The target is a bacterial DUF4332 domain-containing protein, possibly a single domain of it.

Target sequence: MTVSIGKLRGMNAGLAEKLKKGGITNSDKLLDSAATPVGRKRLAADTGASERDILELANRADLARIKGVAGVFGDLLEHAGVDTVKELATRRPDNLHAKMSEVNDQQKVAGRSPTRAEVESWVAEAKRIGGRLQY

The binder is a 118-residue nanobody (VHH), starting from: QVQLVESGGGLVRPGGSLRLSCAASGSFSSIHMLGWYRQAPGKQRELVARIRRRGRTYYADSVKGRFTISRDNAKNAVYLQMNSLKPEDTAVYYCNALASGPDYEDYWGQGTQVTVSS

A model of the two together, with the target as the first chain:
Amino acid sequence: MTVSIGKLRGMNAGLAEKLKKGGITNSDKLLDSAATPVGRKRLAADTGASERDILELANRADLARIKGVAGVFGDLLEHAGVDTVKELATRRPDNLHAKMSEVNDQQKVAGRSPTRAEVESWVAEAKRIGGRLQY
Amino acid sequence: QVQLVESGGGLVRPGGSLRLSCAASGSFSSIHMLGWYRQAPGKQRELVARIRRRGRTYYADSVKGRFTISRDNAKNAVYLQMNSLKPEDTAVYYCNALASGPDYEDYWGQGTQVTVSS
């Protein structure tokens, strides 16, 4: 659920160092700082990253709260059209499972496709916890 | 429902360029992903490139560095700039949209032929 900042999907070493110096050492702290547009603008200014890059990382940190989607399955979700907890919560599990399987068969994003049960669990958890980002 | 209209296909010499365009119209709340697939005779349809609403792009290894996908969110349009074309790029190219409805749905265009030959 909590991921060290250097291990967050899409993080690069330079940005991770700047975030750590500012006290943002894990995904939960990134969410706390980047949940709002004002917070994202401030972080972008402080780190030299674009606001879009900060938002993308914040979305990945939000998704990481769901067990199983912090790693390569988070990348596969993005390929299937899901990059936020809010979007995940709206998906029908059977359709999302089929789409993720189709994409992974063609692109081999992950070593295996997720099971239907895993996708069902992720959608249910996304509905339960809700997204933390204001857009 | 979403309608996709492709344009820009044609015959071109090896090393040449083409620009494909696709515009989405109809009834939808949002288009989350737009992209291009292609199918050569006797082969399975394969992904060429996709672009998310927020701008992240994905490319097949076979076209990376030669093709560039872009989108215009105001026009709900997607473009594929194809440079350094090779005979292996000959295929029917299909526009694809993943759009919101009761659930996310895939929509496909009719396809446009790209032929790369001397």

The site on the target is mostly helical. Acidic E56, E78, D83 and E87 lie around a short H79, A80 and G81 stretch, while R91, R92 and K99 supply positive charge, and a polar helix face continues to Q107. Numbering is sequential along each chain and follows no antibody scheme. All structures and binding effects described here are computed predictions, not measurements.

## Variant 1: R50S/Y104W/D106G

For binding to the target, R50S/Y104W/D106G is predicted to be highly detrimental. In the starting design, R50 in CDR2 hydrogen-bonds to target H79. In CDR3, Y104 rests against target R91 and D106 forms a salt bridge with target K99. Serine and glycine probably give up those polar contacts, but the variant cannot be placed reliably and no single mutation can be blamed.

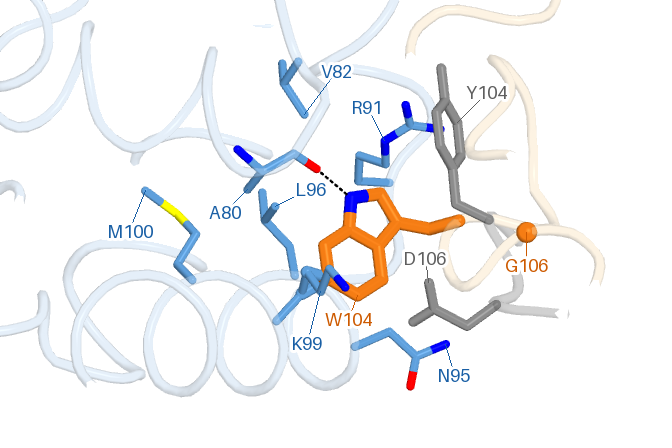
Y104W and D106G near target R91, N95 and K99, with old side chains in gray, new ones in orange and target residues in blue. In every panel, a dashed line is a polar contact in that particular model; the text goes by what most predictions agree on, which may be fewer bonds.

## Variant 2: R52W/D103P/Y104W

For this binder, R52W/D103P/Y104W is expected to hinder binding severely. Binder R52 in CDR2 pairs with target D83 and E87, while D103 in CDR3 pairs with target R91 and hydrogen-bonds to N95 and the R92 backbone. Both charges are removed, and proline also constrains the loop. Without a dependable model of the complex, the cause stays unresolved.

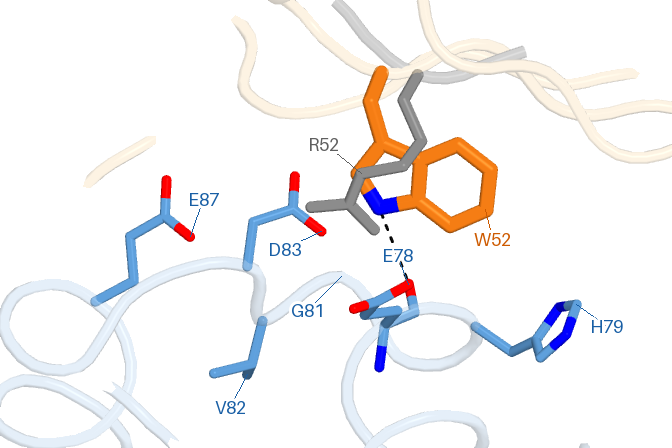
R52W beside target E78, G81, D83 and E87.

## Variant 3: R50F

The R50F variant is predicted to bind worse than the starting design. Phenylalanine could in principle lie against target H79, but it cannot make arginine's hydrogen bonds to that residue. No convincing pose emerges. Polar contacts here seem to be worth more than relief from the like charge of nearby target K99.

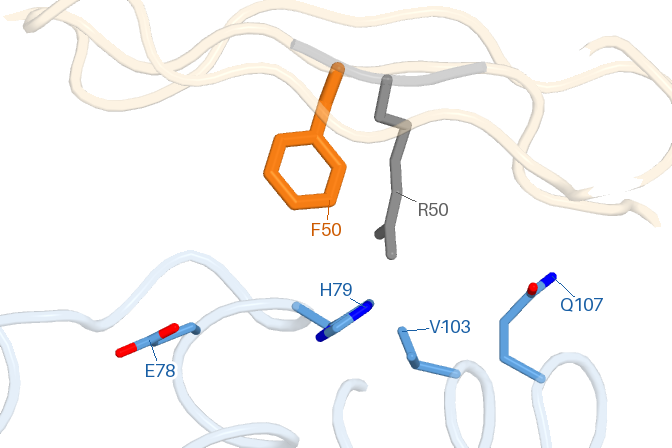
R50F near target H79, V103 and Q107.

## Variant 4: M33L/R52S/R56Y

M33L/R52S/R56Y, compared with the running best, is predicted to enhance affinity greatly, and all three mutations carry forward. In CDR1, M33 only grazes the target, whereas L33 sits against target A80 and G81. In CDR2, S52 gives up arginine's salt bridges and just brushes target E78. Binder R56 pairs with target E56 and E78 but lies close to positive R60. Y56 instead hydrogen-bonds to both R60 and E78 and lies against H79.

The pose shifts, so binder H32 gains a hydrogen bond to the target G81 backbone, and binder R50 trades its bond to the target H79 backbone for a salt bridge with E102. Closer packing and less repulsion plausibly contribute, though the credit belongs to the set.

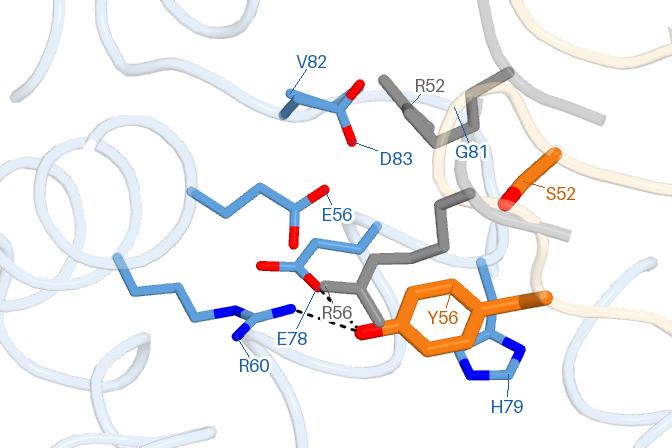
R52S and R56Y among target E56, R60, E78 and H79.

## Variant 5: S100R/Y104W

S100R/Y104W is modelled as an improved binder and becomes the running best. In CDR3, S100 has no lasting contact, and R100 reaches target E87 and T90 only lightly. W104 keeps tyrosine's contact with target R91, extends over E87 and hydrogen-bonds to T90. Framework Y37 also gains a hydrogen bond to target E102. The larger indole ring is a plausible contributor, but it is not tested alone.

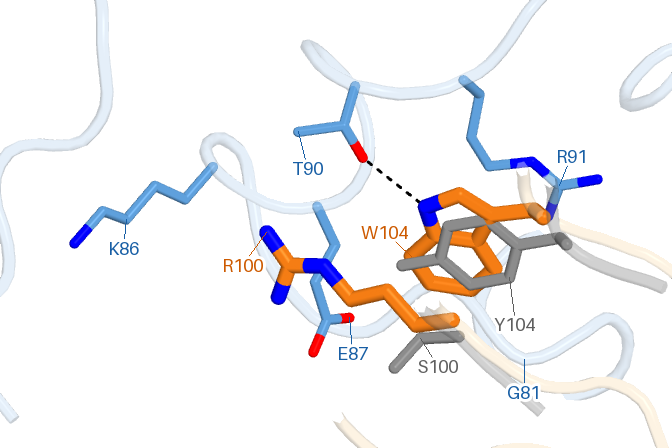
Y104W and S100R beside target E87, T90 and R91.

## Variant 6: P102S

For binding to the target, P102S is predicted to be beneficial, and it joins the running best. Neither proline nor serine at this CDR3 position touches the target consistently, but neighbouring D103 gains a salt bridge with target R92. The effect is probably indirect, with the loop settling differently once proline's backbone constraint is gone.

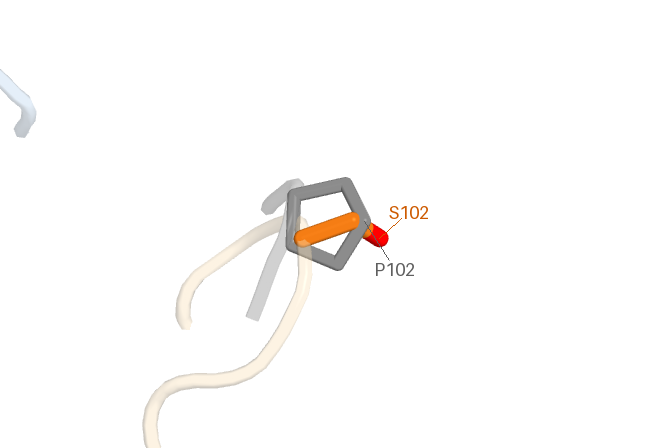
P102S, with no target residue close enough to be drawn.

## Variant 7: L33F/L98F

For this binder, L33F/L98F is computed to hinder binding severely. F33 leaves leucine's place on target A80 and G81 for H79 and V103. In CDR3, L98 skims target A80 and R91, whereas F98 leans on K99. Binder H32 and R53 both lose contacts with target E87, suggesting that the added bulk disturbs the surrounding fit.

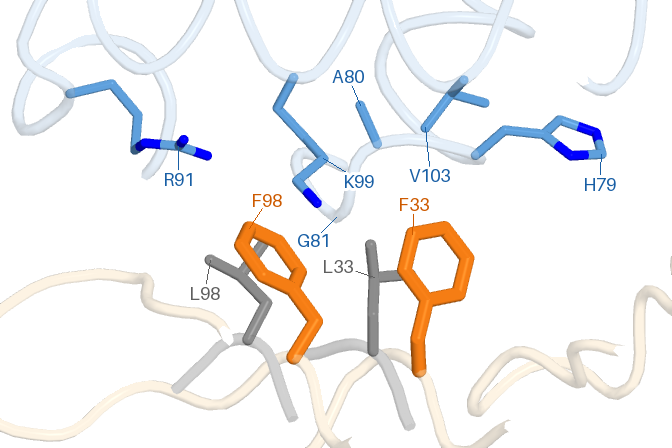
L33F and L98F near target H79, A80, K99 and V103.

## Variant 8: R54Y/W104L

The R54Y/W104L variant is predicted to bind far worse. In the running best, R54 in CDR2 forms a salt bridge with target E56, and its backbone hydrogen-bonds to target R52. Y54 lies against target D83, T84 and Y135 instead. L104 touches target G81 and R91 but lacks the hydrogen bond to T90. The pose shifts, and the new packing apparently cannot replace the lost polar contacts.

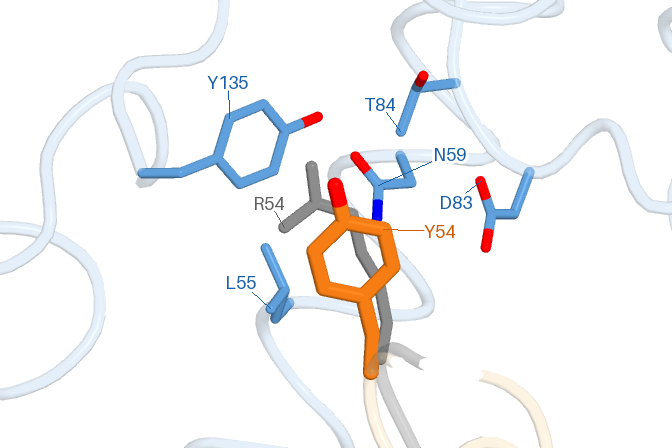
R54Y near target D83, T84 and Y135, with the old binder laid onto the new pose.

## Variant 9: R50L/R54P/Y58N

R50L/R54P/Y58N, compared with the running best, is predicted to reduce affinity sharply. Before mutation, these CDR2 residues span the site: R50 pairs with target E102, R54 with target E56, and Y58 lies along target Q106 and Q107. The variant has no reliable pose. Removing arginines that face acidic residues is a likely cause.

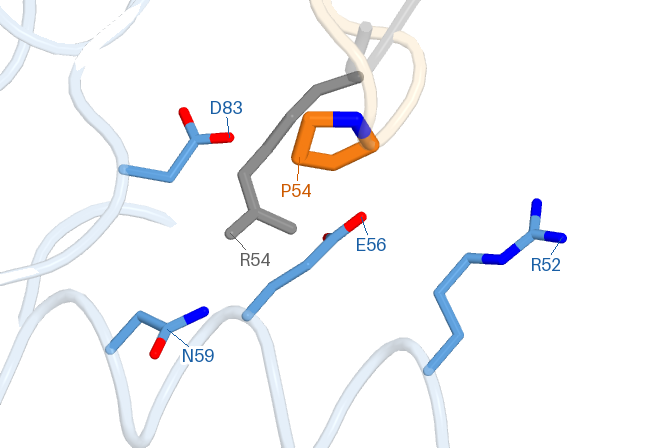
R54P near target R52, E56, N59 and D83.

## Variant 10: L33H

L33H is modelled as a severely compromised binder. Histidine still touches target A80 and adds a hydrogen bond to the H79 backbone, but it loses leucine's contact with G81. Binder H32 and W104 also come away from target E87. This spot appears to prefer a compact aliphatic side chain to a ring, even one that offers a hydrogen bond.

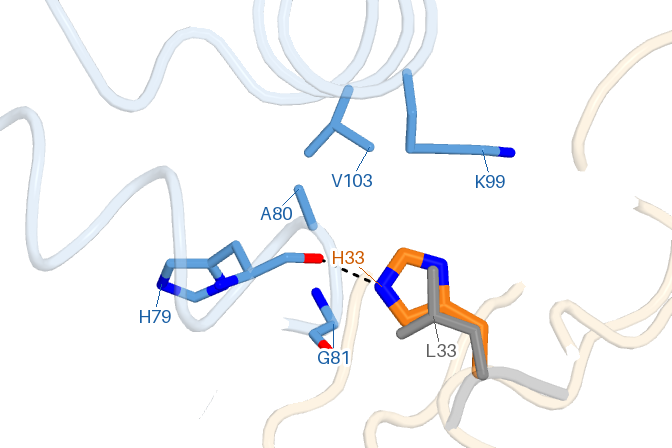
L33H beside target H79, A80 and G81.

## Variant 11: L33F/R54D

For binding to the target, L33F/R54D is predicted to be highly detrimental. A ring replaces the leucine that fits against target A80 and G81, and a negative charge replaces the arginine facing target E56 and D83. Crowding and repulsion are both reasonable explanations, though there is no trustworthy pose to check them against.

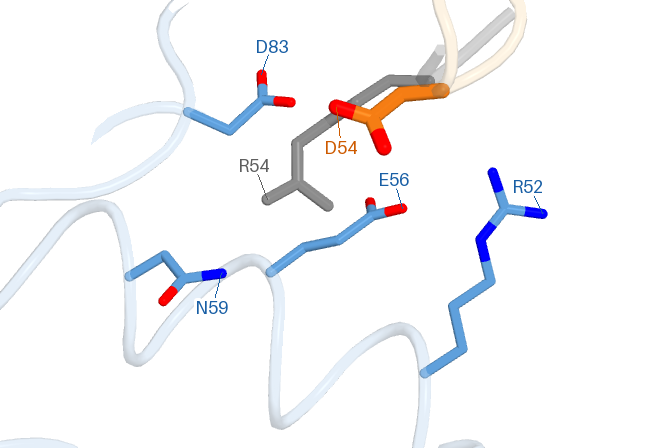
R54D near target E56 and D83, with the variant laid onto the earlier design's pose.

## Variant 12: R54L/Y58F/R100K

For this binder, R54L/Y58F/R100K is expected to hinder binding greatly. Leucine cannot keep the salt bridge to target E56. Phenylalanine lacks the hydroxyl of Y58, which hydrogen-bonds to the target Q106 backbone, and lysine keeps the charge but changes the shape next to target T90. The complex is too uncertain to show which change matters most.

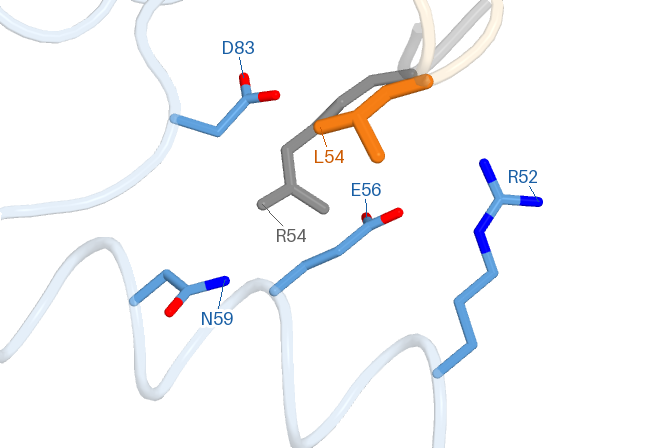
R54L near target R52, E56 and D83, with the variant laid onto the earlier design's pose.

## Variant 13: H32K/D103A

The H32K/D103A variant is predicted to bind worse. In CDR1, K32 gains salt bridges with target D83 and E87 but drops histidine's hydrogen bond to the G81 backbone. Meanwhile binder R53 loses its own bridge to E87, and A103 cannot pair with target R92. Lysine may simply compete for an acid that already has a partner, although its effect is not separated from that of D103A.

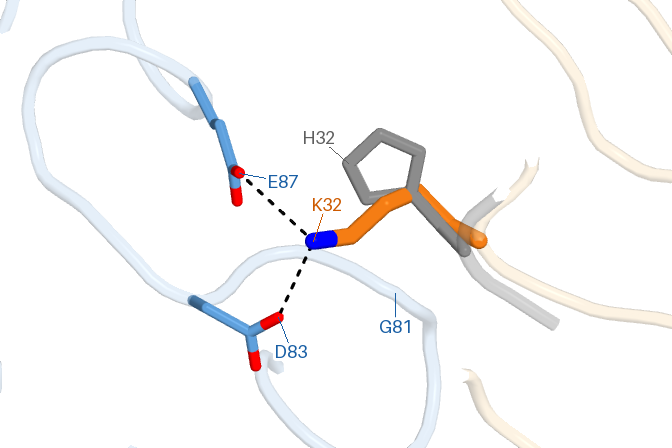
H32K beside target G81, D83 and E87.

## Variant 14: R53P/R54I/Y58R

R53P/R54I/Y58R, compared with the running best, is predicted to reduce affinity greatly. CDR2 loses the arginines that pair with target D83, E87 and E56, along with the ring lying on target Q106 and Q107. No dependable pose results, plausibly because the acidic patch is left without its partners.

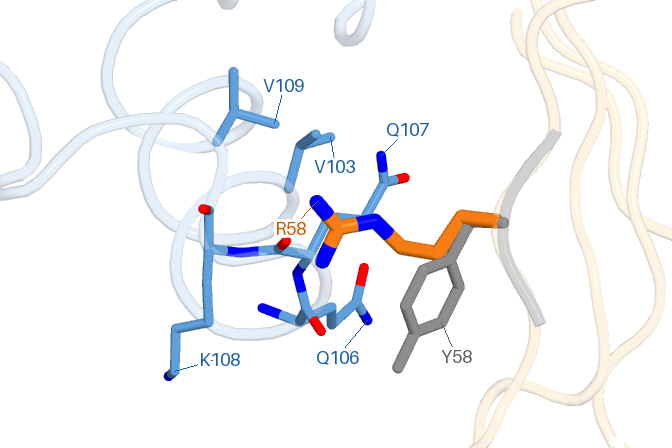
Y58R near target Q106, Q107 and K108, with the variant laid onto the earlier design's pose.

## Variant 15: Y58N

Y58N is modelled as roughly equivalent to the running best and is not carried forward. N58 still touches target Q107 but loses tyrosine's contacts with Q106, while binder Y56 gains contact with target E78. This tolerance suggests that the loss in variant 9 comes mainly from R50L, R54P or both.

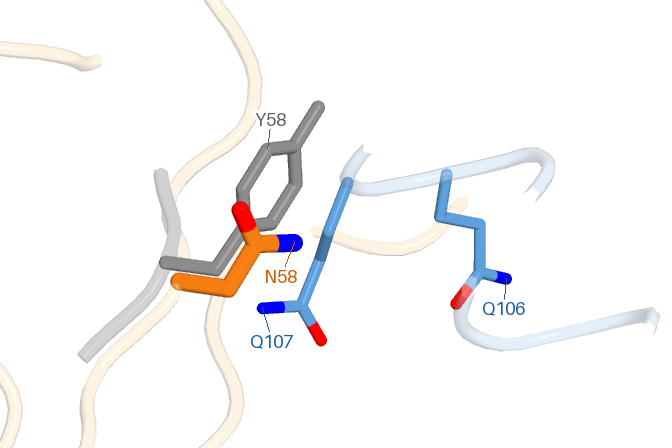
Y58N beside target Q106 and Q107.

## The resulting design

The overall best is variant 6, which carries M33L/R52S/R56Y/S100R/P102S/Y104W. It is predicted to bind far better than the starting design, with a confidently modelled interface.

Final sequence: QVQLVESGGGLVRPGGSLRLSCAASGSFSSIHLLGWYRQAPGKQRELVARISRRGYTYYADSVKGRFTISRDNAKNAVYLQMNSLKPEDTAVYYCNALARGSDWEDYWGQGTQVTVSS

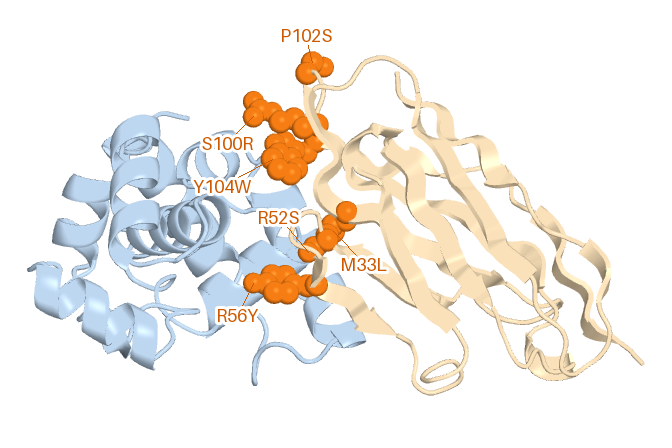
The whole final complex, with the target in pale blue, the binder in pale orange and side chains that differ from the start as orange spheres.

## What this target wants from a binder

The predictions favor close packing on target A80 and G81, surrounded by matched charges. Binder L33 supplies that packing, with H32 hydrogen-bonding to the target backbone beside it. Binder R50, R53 and R54 meet target E102, D83, E87 and E56, while binder D103 and D106 meet target R92 and K99.

Aromatics that can hydrogen-bond appear to suit binder position 56, by target R60 and E78, and position 104, by target T90 and R91, though both arrive with other mutations. Serine is favored over proline at binder 102 despite making no steady contact, and position 58 accepts asparagine as well as tyrosine.

The predictions argue against rings at binder 33 and against removing R50 or R54. Every variant replacing R54 fares far worse, although none changes it alone. A new hydrogen bond or salt bridge is best judged together with the neighbouring contacts it displaces.